The target is a type II toxin-antitoxin system RelE/ParE family toxin from Dyadobacter.

Target sequence (residues named without a prefix): MAAYRLKFTPEAILDISEASEYYESEKPGLGRRFKALVKGKLILIKESPLIYEVKYGDVRFAMVDFFPYSIHFTVNSPAHIIQVHAVLCQYRNPSKFWKGFDS

Starting antibody Fv (heavy chain H: and light chain L:, each numbered sequentially): VH: QVQLVQSGAEVKKPGASVKVSCKASGYSIEQGDINWVRQAPGQGLEWMGWIEPVPGTTNYAQKVQGRVTMTADTSTSTAYMDLRSLRSDDTAVYYCARDDFKTGILAMDVWGQGTTVTVSS VL: DIVMTQTPLSLSVTPGQPASISCKSSQSLVLSFGINKLYWYLQKPGQPPQLLIYKASNRFSGVPDRFSGSGSGTDFTLKISRVEAEDVGIYYCMQALNGRYTFGQGTKVEIK

Predicted starting complex, target first:
């Protein structure tokens, strides 16, 4: 079985760093834990990318464990490339989530 | 429904140890930390520390550093606080309280019912 | 540790009248993303504390809208627009900066 290669858009790299910085500011070590869980999910995606459901267009979602974030990616099966496009908060505006929701 | 249920009241002599349990239900304790807060009779709230159940990282308040050990068992969804070398001024109600990464509150939103620990000679 | 100072420490209020509690921290509670790590708790007689306000101004689920939080940096205020009998108890502010927590001394609210 040919191995897939992960590629990241600049936007996805920024998404991970911003979320990690937010969580680290909340609690020392939490940003590091967030990144570790993202990495763990990316390893699973790389092993079996097609088990994740297509949600819109050709984009698939995988949920980061324990955090309200998802990894958005596409699979180019002929080229064996997984393109990571974004790592997004489940809420539409992550800064609103970080500051809190007023009921 | 998220719930934290603590073990029953304890009476101890000075120099002994006490271990209070806190069982979580309605969520995964891996989603956040378990805090311990105590309240001596007629006094305010005092944070003692927290444990991150995985990987077991702890952060203790300075006042109890060296006398407290916090642990968690994810298989039973239970956190523990072990306080050693008890003194009469450790007499208090001990609370566990969670914070949860998914809610975005990231502070103690759900509290246990409290466990009364009395230290008397 | 960050010191949290509440004023007043005791408050006697006629039912239906407003109440205001001040909380001051020894250092700024603002995170780099503009988030104030300030929380308000109510402890009713014989009960564990319950969360009222998180991150300075957000009401926790189920908290009546007569409760409001405001402030930023080092100065914070909890307001109760019309005090009811069920609001009796001790109110605590708490800072949560850097994963370490410190409570204020508490403000006892009574009905007169």
């Amino acid at each position: 079985m040919a191995a897939y290669r992960l590629k990241f858009t600049p936007e996805a790299i920024l998404d991970i760093s911003e979320a990690s910085e937010y969580y680290e500011s909340e609690k020392p070590g939490l940003g590091r834990r967030f990144k570790a869980l993202v990495k763990g999910k990316l390893i699973l995606i790389k092993e079996s990318p097609l088990i994740y459901e297509v949600k819109y267009g050709d984009v698939r979602f995988a949920m980061v464990d324990f955090f309200p974030y998802s990894i958005h990616f596409t699979v180019n099966s002929p080229a064996h490339i997984i393109q990571v496009h974004a790592v997004l908060c489940q809420y539409r505006n992550p800064s609103k989530f970080w500051k809190g929701f007023d009921s | 429904q998220v719930q934290l249920v603590q073990s029953g009241a304890e009476v101890k002599k000075p120099g002994a140890s006490v271990k209070v349990s806190c069982k979580a239900s309605g969520y995964s304790i891996e989603q956040g930390d378990i805090n311990w807060v105590r309240q001596a009779p007629g006094q305010g709230l005092e944070w003692m520390g927290w444990i991150e159940p995985v990987p077991g990282t702890t952060n203790y308040a300075q006042k109890v550093q060296g006398r407290v050990t916090m642990t968690a068992d994810t298989s039973t969804s239970t956190a523990y606080m072990d306080l050693r070398s008890l003194r009469s001024d450790d007499t208090a109600v001990y609370y566990c309280a969670r914070d949860d990464f998914k809610t975005g509150i990231l502070a103690m939103d759900v509290w246990g019912q409290g466990t009364t620990v009395t230290v008397s000679s | 540790d960050i010191v949290m100072t509440q004023t007043p420490l005791s408050l006697s209020v006629t039912p239906g009248q407003p109440a205001s509690i001040s909380c001051k921290s020894s250092q700024s509670l603002v995170l780099s993303f503009g988030i104030n790590k300030l929380y308000w708790y109510l402890q009713k007689p014989g009960q564990p504390p319950q969360l009222l306000i998180y991150k300075a101004s957000n009401r926790f689920s189920g908290v009546p809208d007569r409760f409001s939080g405001s402030g930023s940096g080092t100065d914070f205020t909890l307001k109760i627009s019309r005090v009811e009998a069920e609001d009796v108890g001790i109110y605590y502010c708490m800072q949560a900066l850097n994963g370490r927590y410190t409570f204020g001394q508490g403000t006892k609210v009574e009905i007169k």

All structures and binding outcomes here are computed predictions, not laboratory measurements.

With the starting design as the parent, what do H:F101→V and L:F33→R do?

Prediction: Computed binding stays about the same, and the parent is kept. H:V101 holds on to F67 but loses L30. L:R33 still meets Y22, trading E21 and W98 for a hydrogen bond to the E18 backbone. The antibody shifts, and L:I35 and L:Y54 lose packing, so gains and losses may cancel.

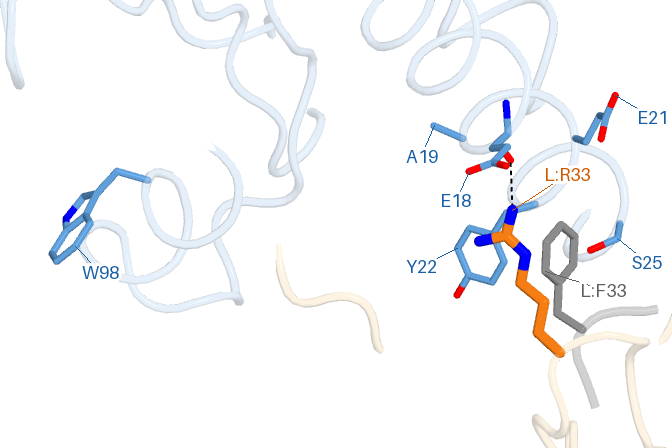
L:F33→R near E18, E21, Y22 and W98, with the old side chain gray, the new one orange and target residues blue. Here and below, any dashes link polar atoms that lie close in one sampled model; only those that persist from model to model count as bonds in the text.

How does a mutant with L:L31→Y and L:A96→N fare?

Prediction: Predicted affinity decreases sharply. In the parent, L:L31 rests against S25 and E26, while L:A96 only grazes E26. Larger side chains may crowd this helix, but the mutant has no reliable bound structure to confirm it.

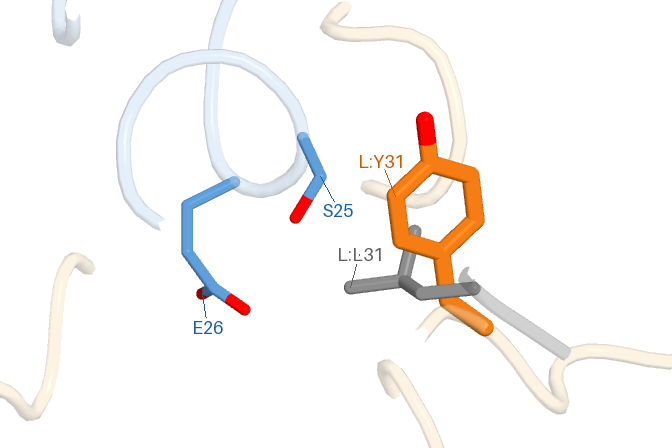
L:L31→Y beside S25 and E26.

What follows from H:L106→P with L:K55→Q?

Prediction: Computed binding goes far down. H:L106 normally lies against Y22 and E26, and L:K55 makes a salt bridge to E26 and hydrogen bonds to Y22 and the W98 backbone. The mutant cannot be placed with confidence. Glutamine's lack of charge, proline's restriction of the loop, or both could be responsible.

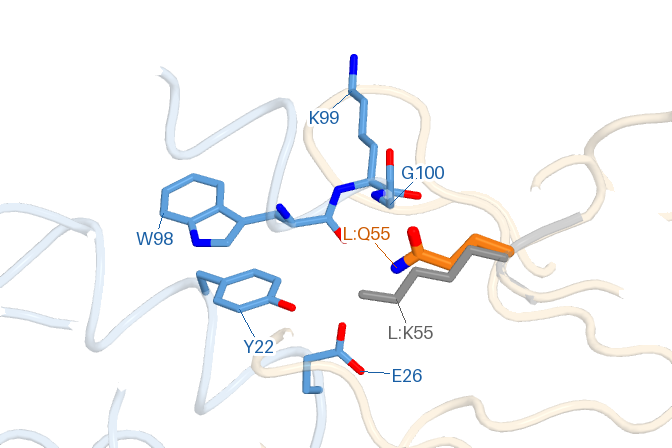
L:K55→Q, laid onto the parent's pose, near Y22, E26 and W98.

What is the effect of H:K102→Y and L:S32→L?

Prediction: Predicted affinity decreases. In CDR-H3, tyrosine exchanges lysine's contact with F66 for packing against F67 and P68 and a hydrogen bond to Q90. L:L32, like the serine before it, hardly reaches the target. These contacts do not explain the decline.

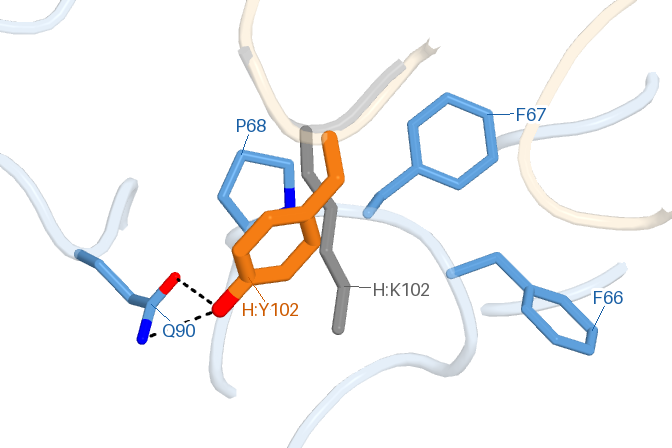
H:K102→Y with F66, F67, P68 and Q90.

What happens with H:D99→P alone?

Prediction: There is a large decrease in predicted affinity. The CDR-H3 aspartate forms a salt bridge with K27, and no dependable complex emerges with proline there. Proline cannot pair with lysine's positive charge and may also distort the loop.

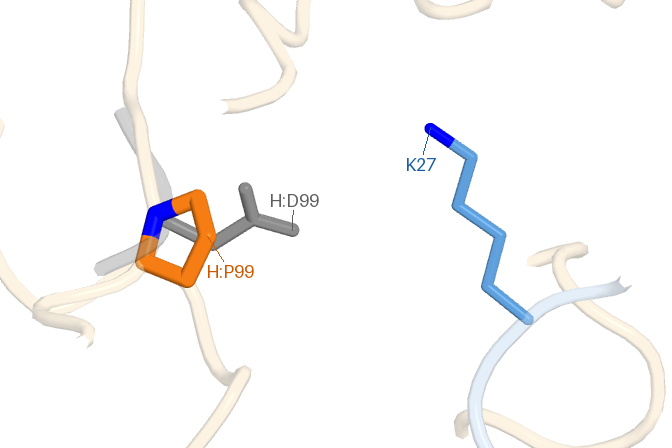
H:D99→P beside K27.

How do H:S28→W and L:Y54→I compare with the parent?

Prediction: They send computed binding steeply down. H:S28 only brushes F66, whereas the framework residue L:Y54 lies on G100 and hydrogen-bonds to the backbone of target F101. The mutant's placement is uncertain, so added bulk and the missing tyrosine are both plausible causes.

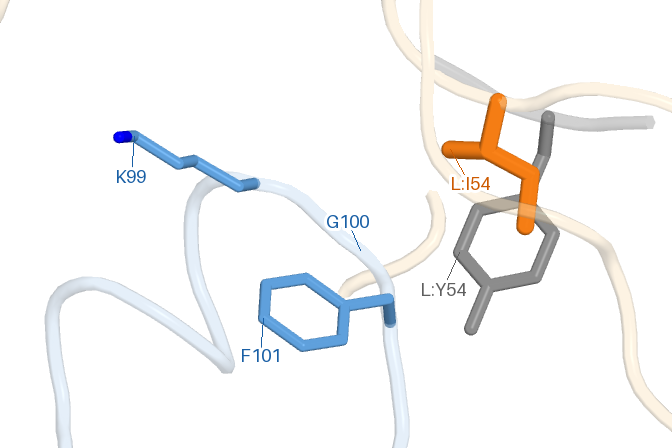
L:Y54→I near target K99, G100 and F101.

What about L:I35→F together with L:G99→E?

Prediction: Predicted affinity decreases greatly. L:I35 sits among Y22, W98 and K99, and L:G99 skims E26, K27 and P28. A ring may not fit the first site, and glutamate may repel E26 at the second, though no trustworthy pose is available to check.

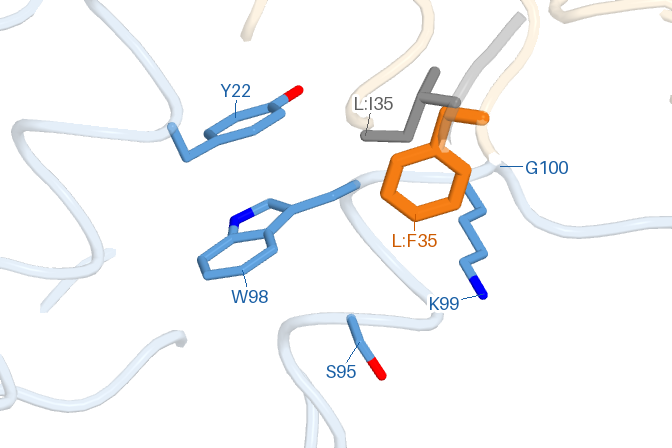
L:I35→F, laid onto the parent's pose, near Y22, W98 and K99.

What comes of H:D33→S and L:L31→N?

Prediction: Computed binding goes up, and this mutant becomes the parent. H:S33 replaces a salt bridge to K27 with a hydrogen bond. L:N31 largely gives up leucine's contact with S25 and E26, while L:F33 gains S25. H:E52 also loses its salt bridge to R33. The contacts offer no clear reason for the gain, and neither mutation can be credited alone.

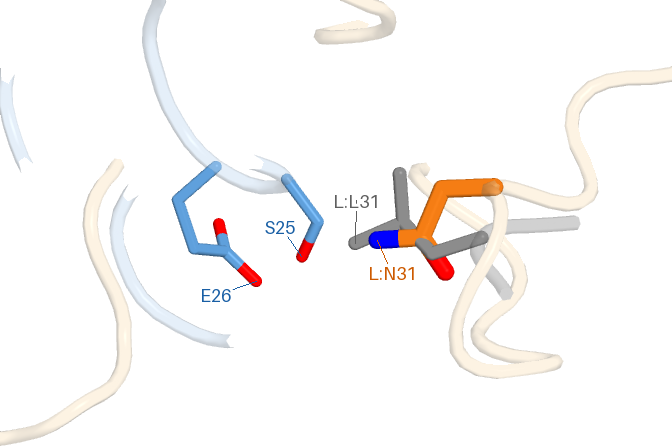
L:L31→N beside S25 and E26.

How does the parent respond to H:G104→H?

Prediction: Its computed binding goes down. Glycine lies just within reach of Y22 and F97, whereas histidine extends to C89 and Y91. Meanwhile L:F33 loses W98, and L:I35 loses W98 and K99. The extra bulk in CDR-H3 seems to cost the light chain its fit.

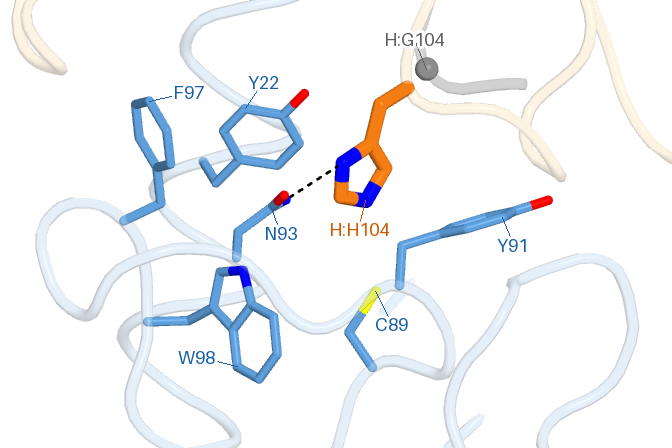
H:G104→H among Y22, C89, Y91, F97 and W98.

What does H:E52→F do?

Prediction: Predicted affinity increases, and the mutation is carried forward. The CDR-H2 glutamate, no longer paired with R33, scarcely meets K27 and L30. Phenylalanine settles against K27, G29 and L30, probably because their nonpolar parts suit a ring. Elsewhere, H:E30 gains a salt bridge to R33, H:W50 meets P28, and L:Y101 hydrogen-bonds to K27.

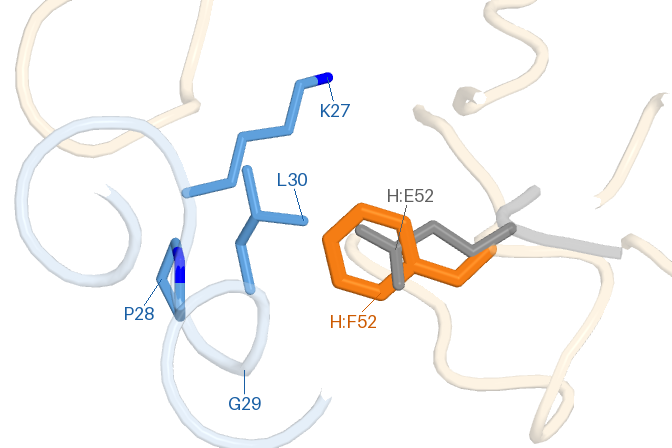
H:E52→F with K27, P28, G29 and L30.

Which way do H:G104→P and H:A107→G move the design?

Prediction: Computed binding goes up, making this the new parent. H:P104 turns glycine's glancing contacts into packing against F97 and G100, while neither H:A107 nor H:G107 steadily touches the target. H:K102 gains F67, and L:K55 loses K99. Proline may fill a shallow space and steady the loop, but its share is not isolated.

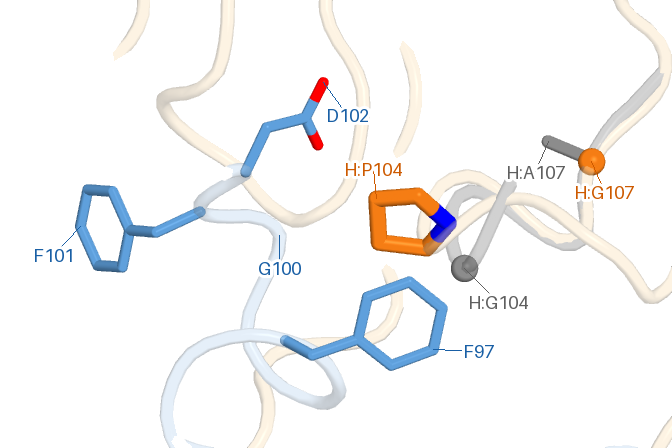
H:G104→P and H:A107→G with target F97, G100, F101 and D102.

What is the result of H:F101→D?

Prediction: Predicted affinity decreases steeply. Aspartate retains L30 and adds a salt bridge to K27, but loses the ring's contact with F67. H:L106 also leaves Y22, and the H:E30 salt bridge to R33 breaks. A new ion pair apparently cannot repay the cost of putting charge in a hydrophobic patch.

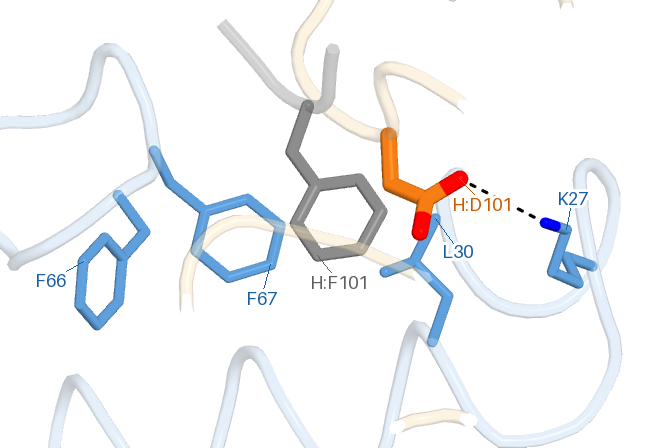
H:F101→D near K27, L30, F66 and F67.

How do H:F52→S and L:F33→I fare?

Prediction: Computed binding goes down a long way. Serine gives up the packing along K27, G29 and L30, and H:E30 loses its salt bridge. L:I33 keeps E21 and Y22 but not S25 or W98. Since H:F52 helps on its own, its removal probably contributes, although both rings disappear together.

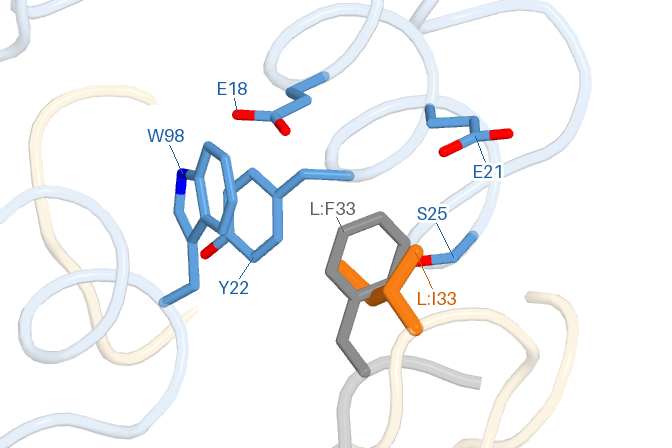
L:F33→I near E21, Y22, S25 and W98.

What if H:F101→H is combined with H:L106→F?

Prediction: The pair decreases predicted affinity. Histidine preserves contact with L30 and F67, and H:F106 adds L30 to leucine's Y22, Y23 and E26. However, the backbone hydrogen bond between L:G99 and E26 is lost. Histidine's polarity or phenylalanine's bulk may spoil the fit.

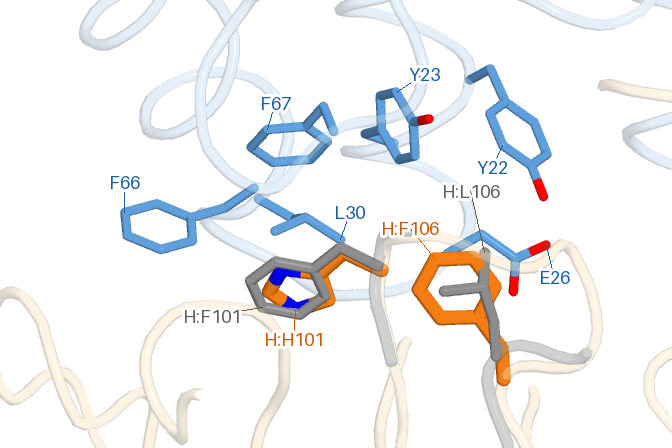
H:F101→H and H:L106→F with Y22, Y23, E26, L30 and F67.

What happens on making H:P104→W?

Prediction: Computed binding goes sharply down. Where proline meets F97 and G100, tryptophan spreads over Y22, Y23, P68, Y69, C89, Y91 and F97. Yet L:Y54 and L:N58 lose their hydrogen bonds to the G100 and K99 backbone. As with histidine here, a bulky residue appears to gain contacts at the light chain's expense.

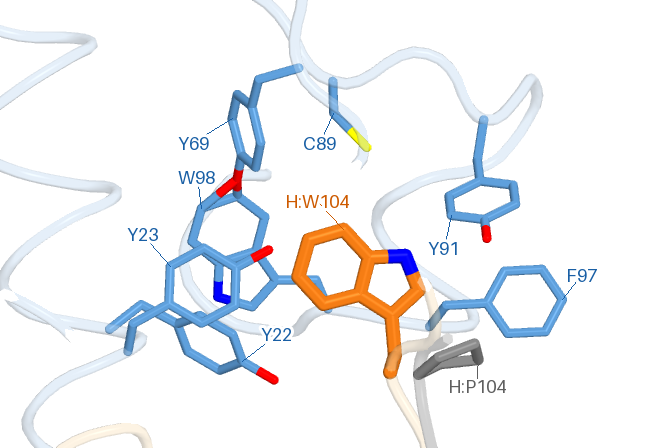
H:P104→W among Y22, Y23, Y69, C89, Y91 and F97.

What do H:E30→W and L:N58→H bring?

Prediction: A large decrease in predicted affinity follows. Tryptophan stays against F66 but forfeits the salt bridge to R33. L:H58 keeps asparagine's contacts and adds target F101 and D102, while L:Y54 loses its hydrogen bond to G100. The broken polar links may outweigh the additions.

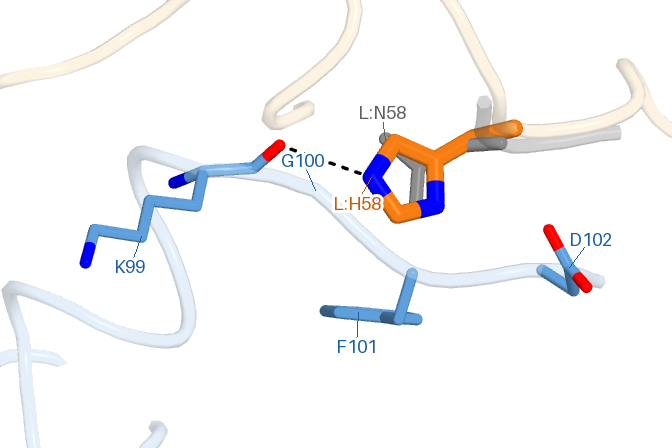
L:N58→H beside target K99, G100, F101 and D102.

How does L:I35→L compare with the parent?

Prediction: Predicted affinity is essentially unchanged, so the parent stays. Leucine rests against W98 and K99 just as isoleucine does, suggesting that this CDR-L1 site accepts either aliphatic shape.

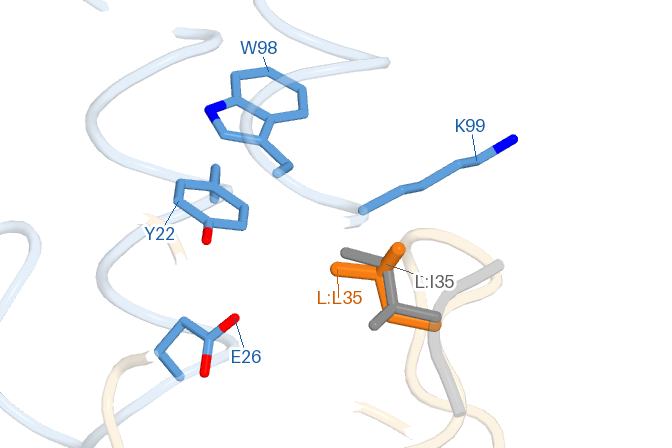
L:I35→L near Y22, E26, W98 and K99.

The best design carries H:D33→S, H:E52→F, H:G104→P, H:A107→G and L:L31→N. Its predicted affinity is far above that of the start, and its interface is modelled with confidence.

Final sequence: VH: QVQLVQSGAEVKKPGASVKVSCKASGYSIEQGSINWVRQAPGQGLEWMGWIFPVPGTTNYAQKVQGRVTMTADTSTSTAYMDLRSLRSDDTAVYYCARDDFKTPILGMDVWGQGTTVTVSS VL: DIVMTQTPLSLSVTPGQPASISCKSSQSLVNSFGINKLYWYLQKPGQPPQLLIYKASNRFSGVPDRFSGSGSGTDFTLKISRVEAEDVGIYYCMQALNGRYTFGQGTKVEIK

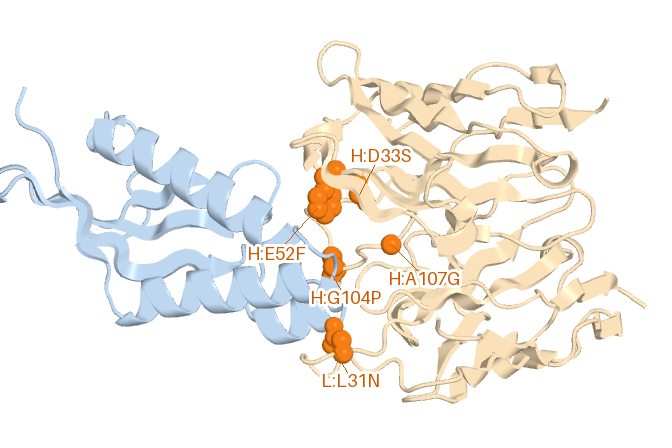
The final complex, with the target pale blue, the antibody pale orange and side chains that differ from the start as orange spheres.

Against this target, the predictions favor nonpolar packing around L30: an aromatic H:F52 along K27 to L30, and a hydrophobic H:F101 against L30 and F67, where valine is tolerated in one double mutant. H:L106 and L:F33 cover the Y22 helix, and isoleucine or leucine at L:35 meets W98 and K99. Beside F97, H:104 does best with something compact, namely proline accompanied by H:G107.

They also favor keeping partners for the target's charges: H:D99 for K27, supported by H:S33 and L:Y101; L:K37 and L:K55 for E26; and H:E30 for R33. Of these, only H:D99 is tested alone. L:Y54, L:K55 and L:N58 supply hydrogen bonds to the backbone from W98 to G100.

The changes to avoid are negative charge at H:101, proline at H:99 and large rings at H:104. Extra contacts in one place often fail to raise computed binding when established ones are lost elsewhere.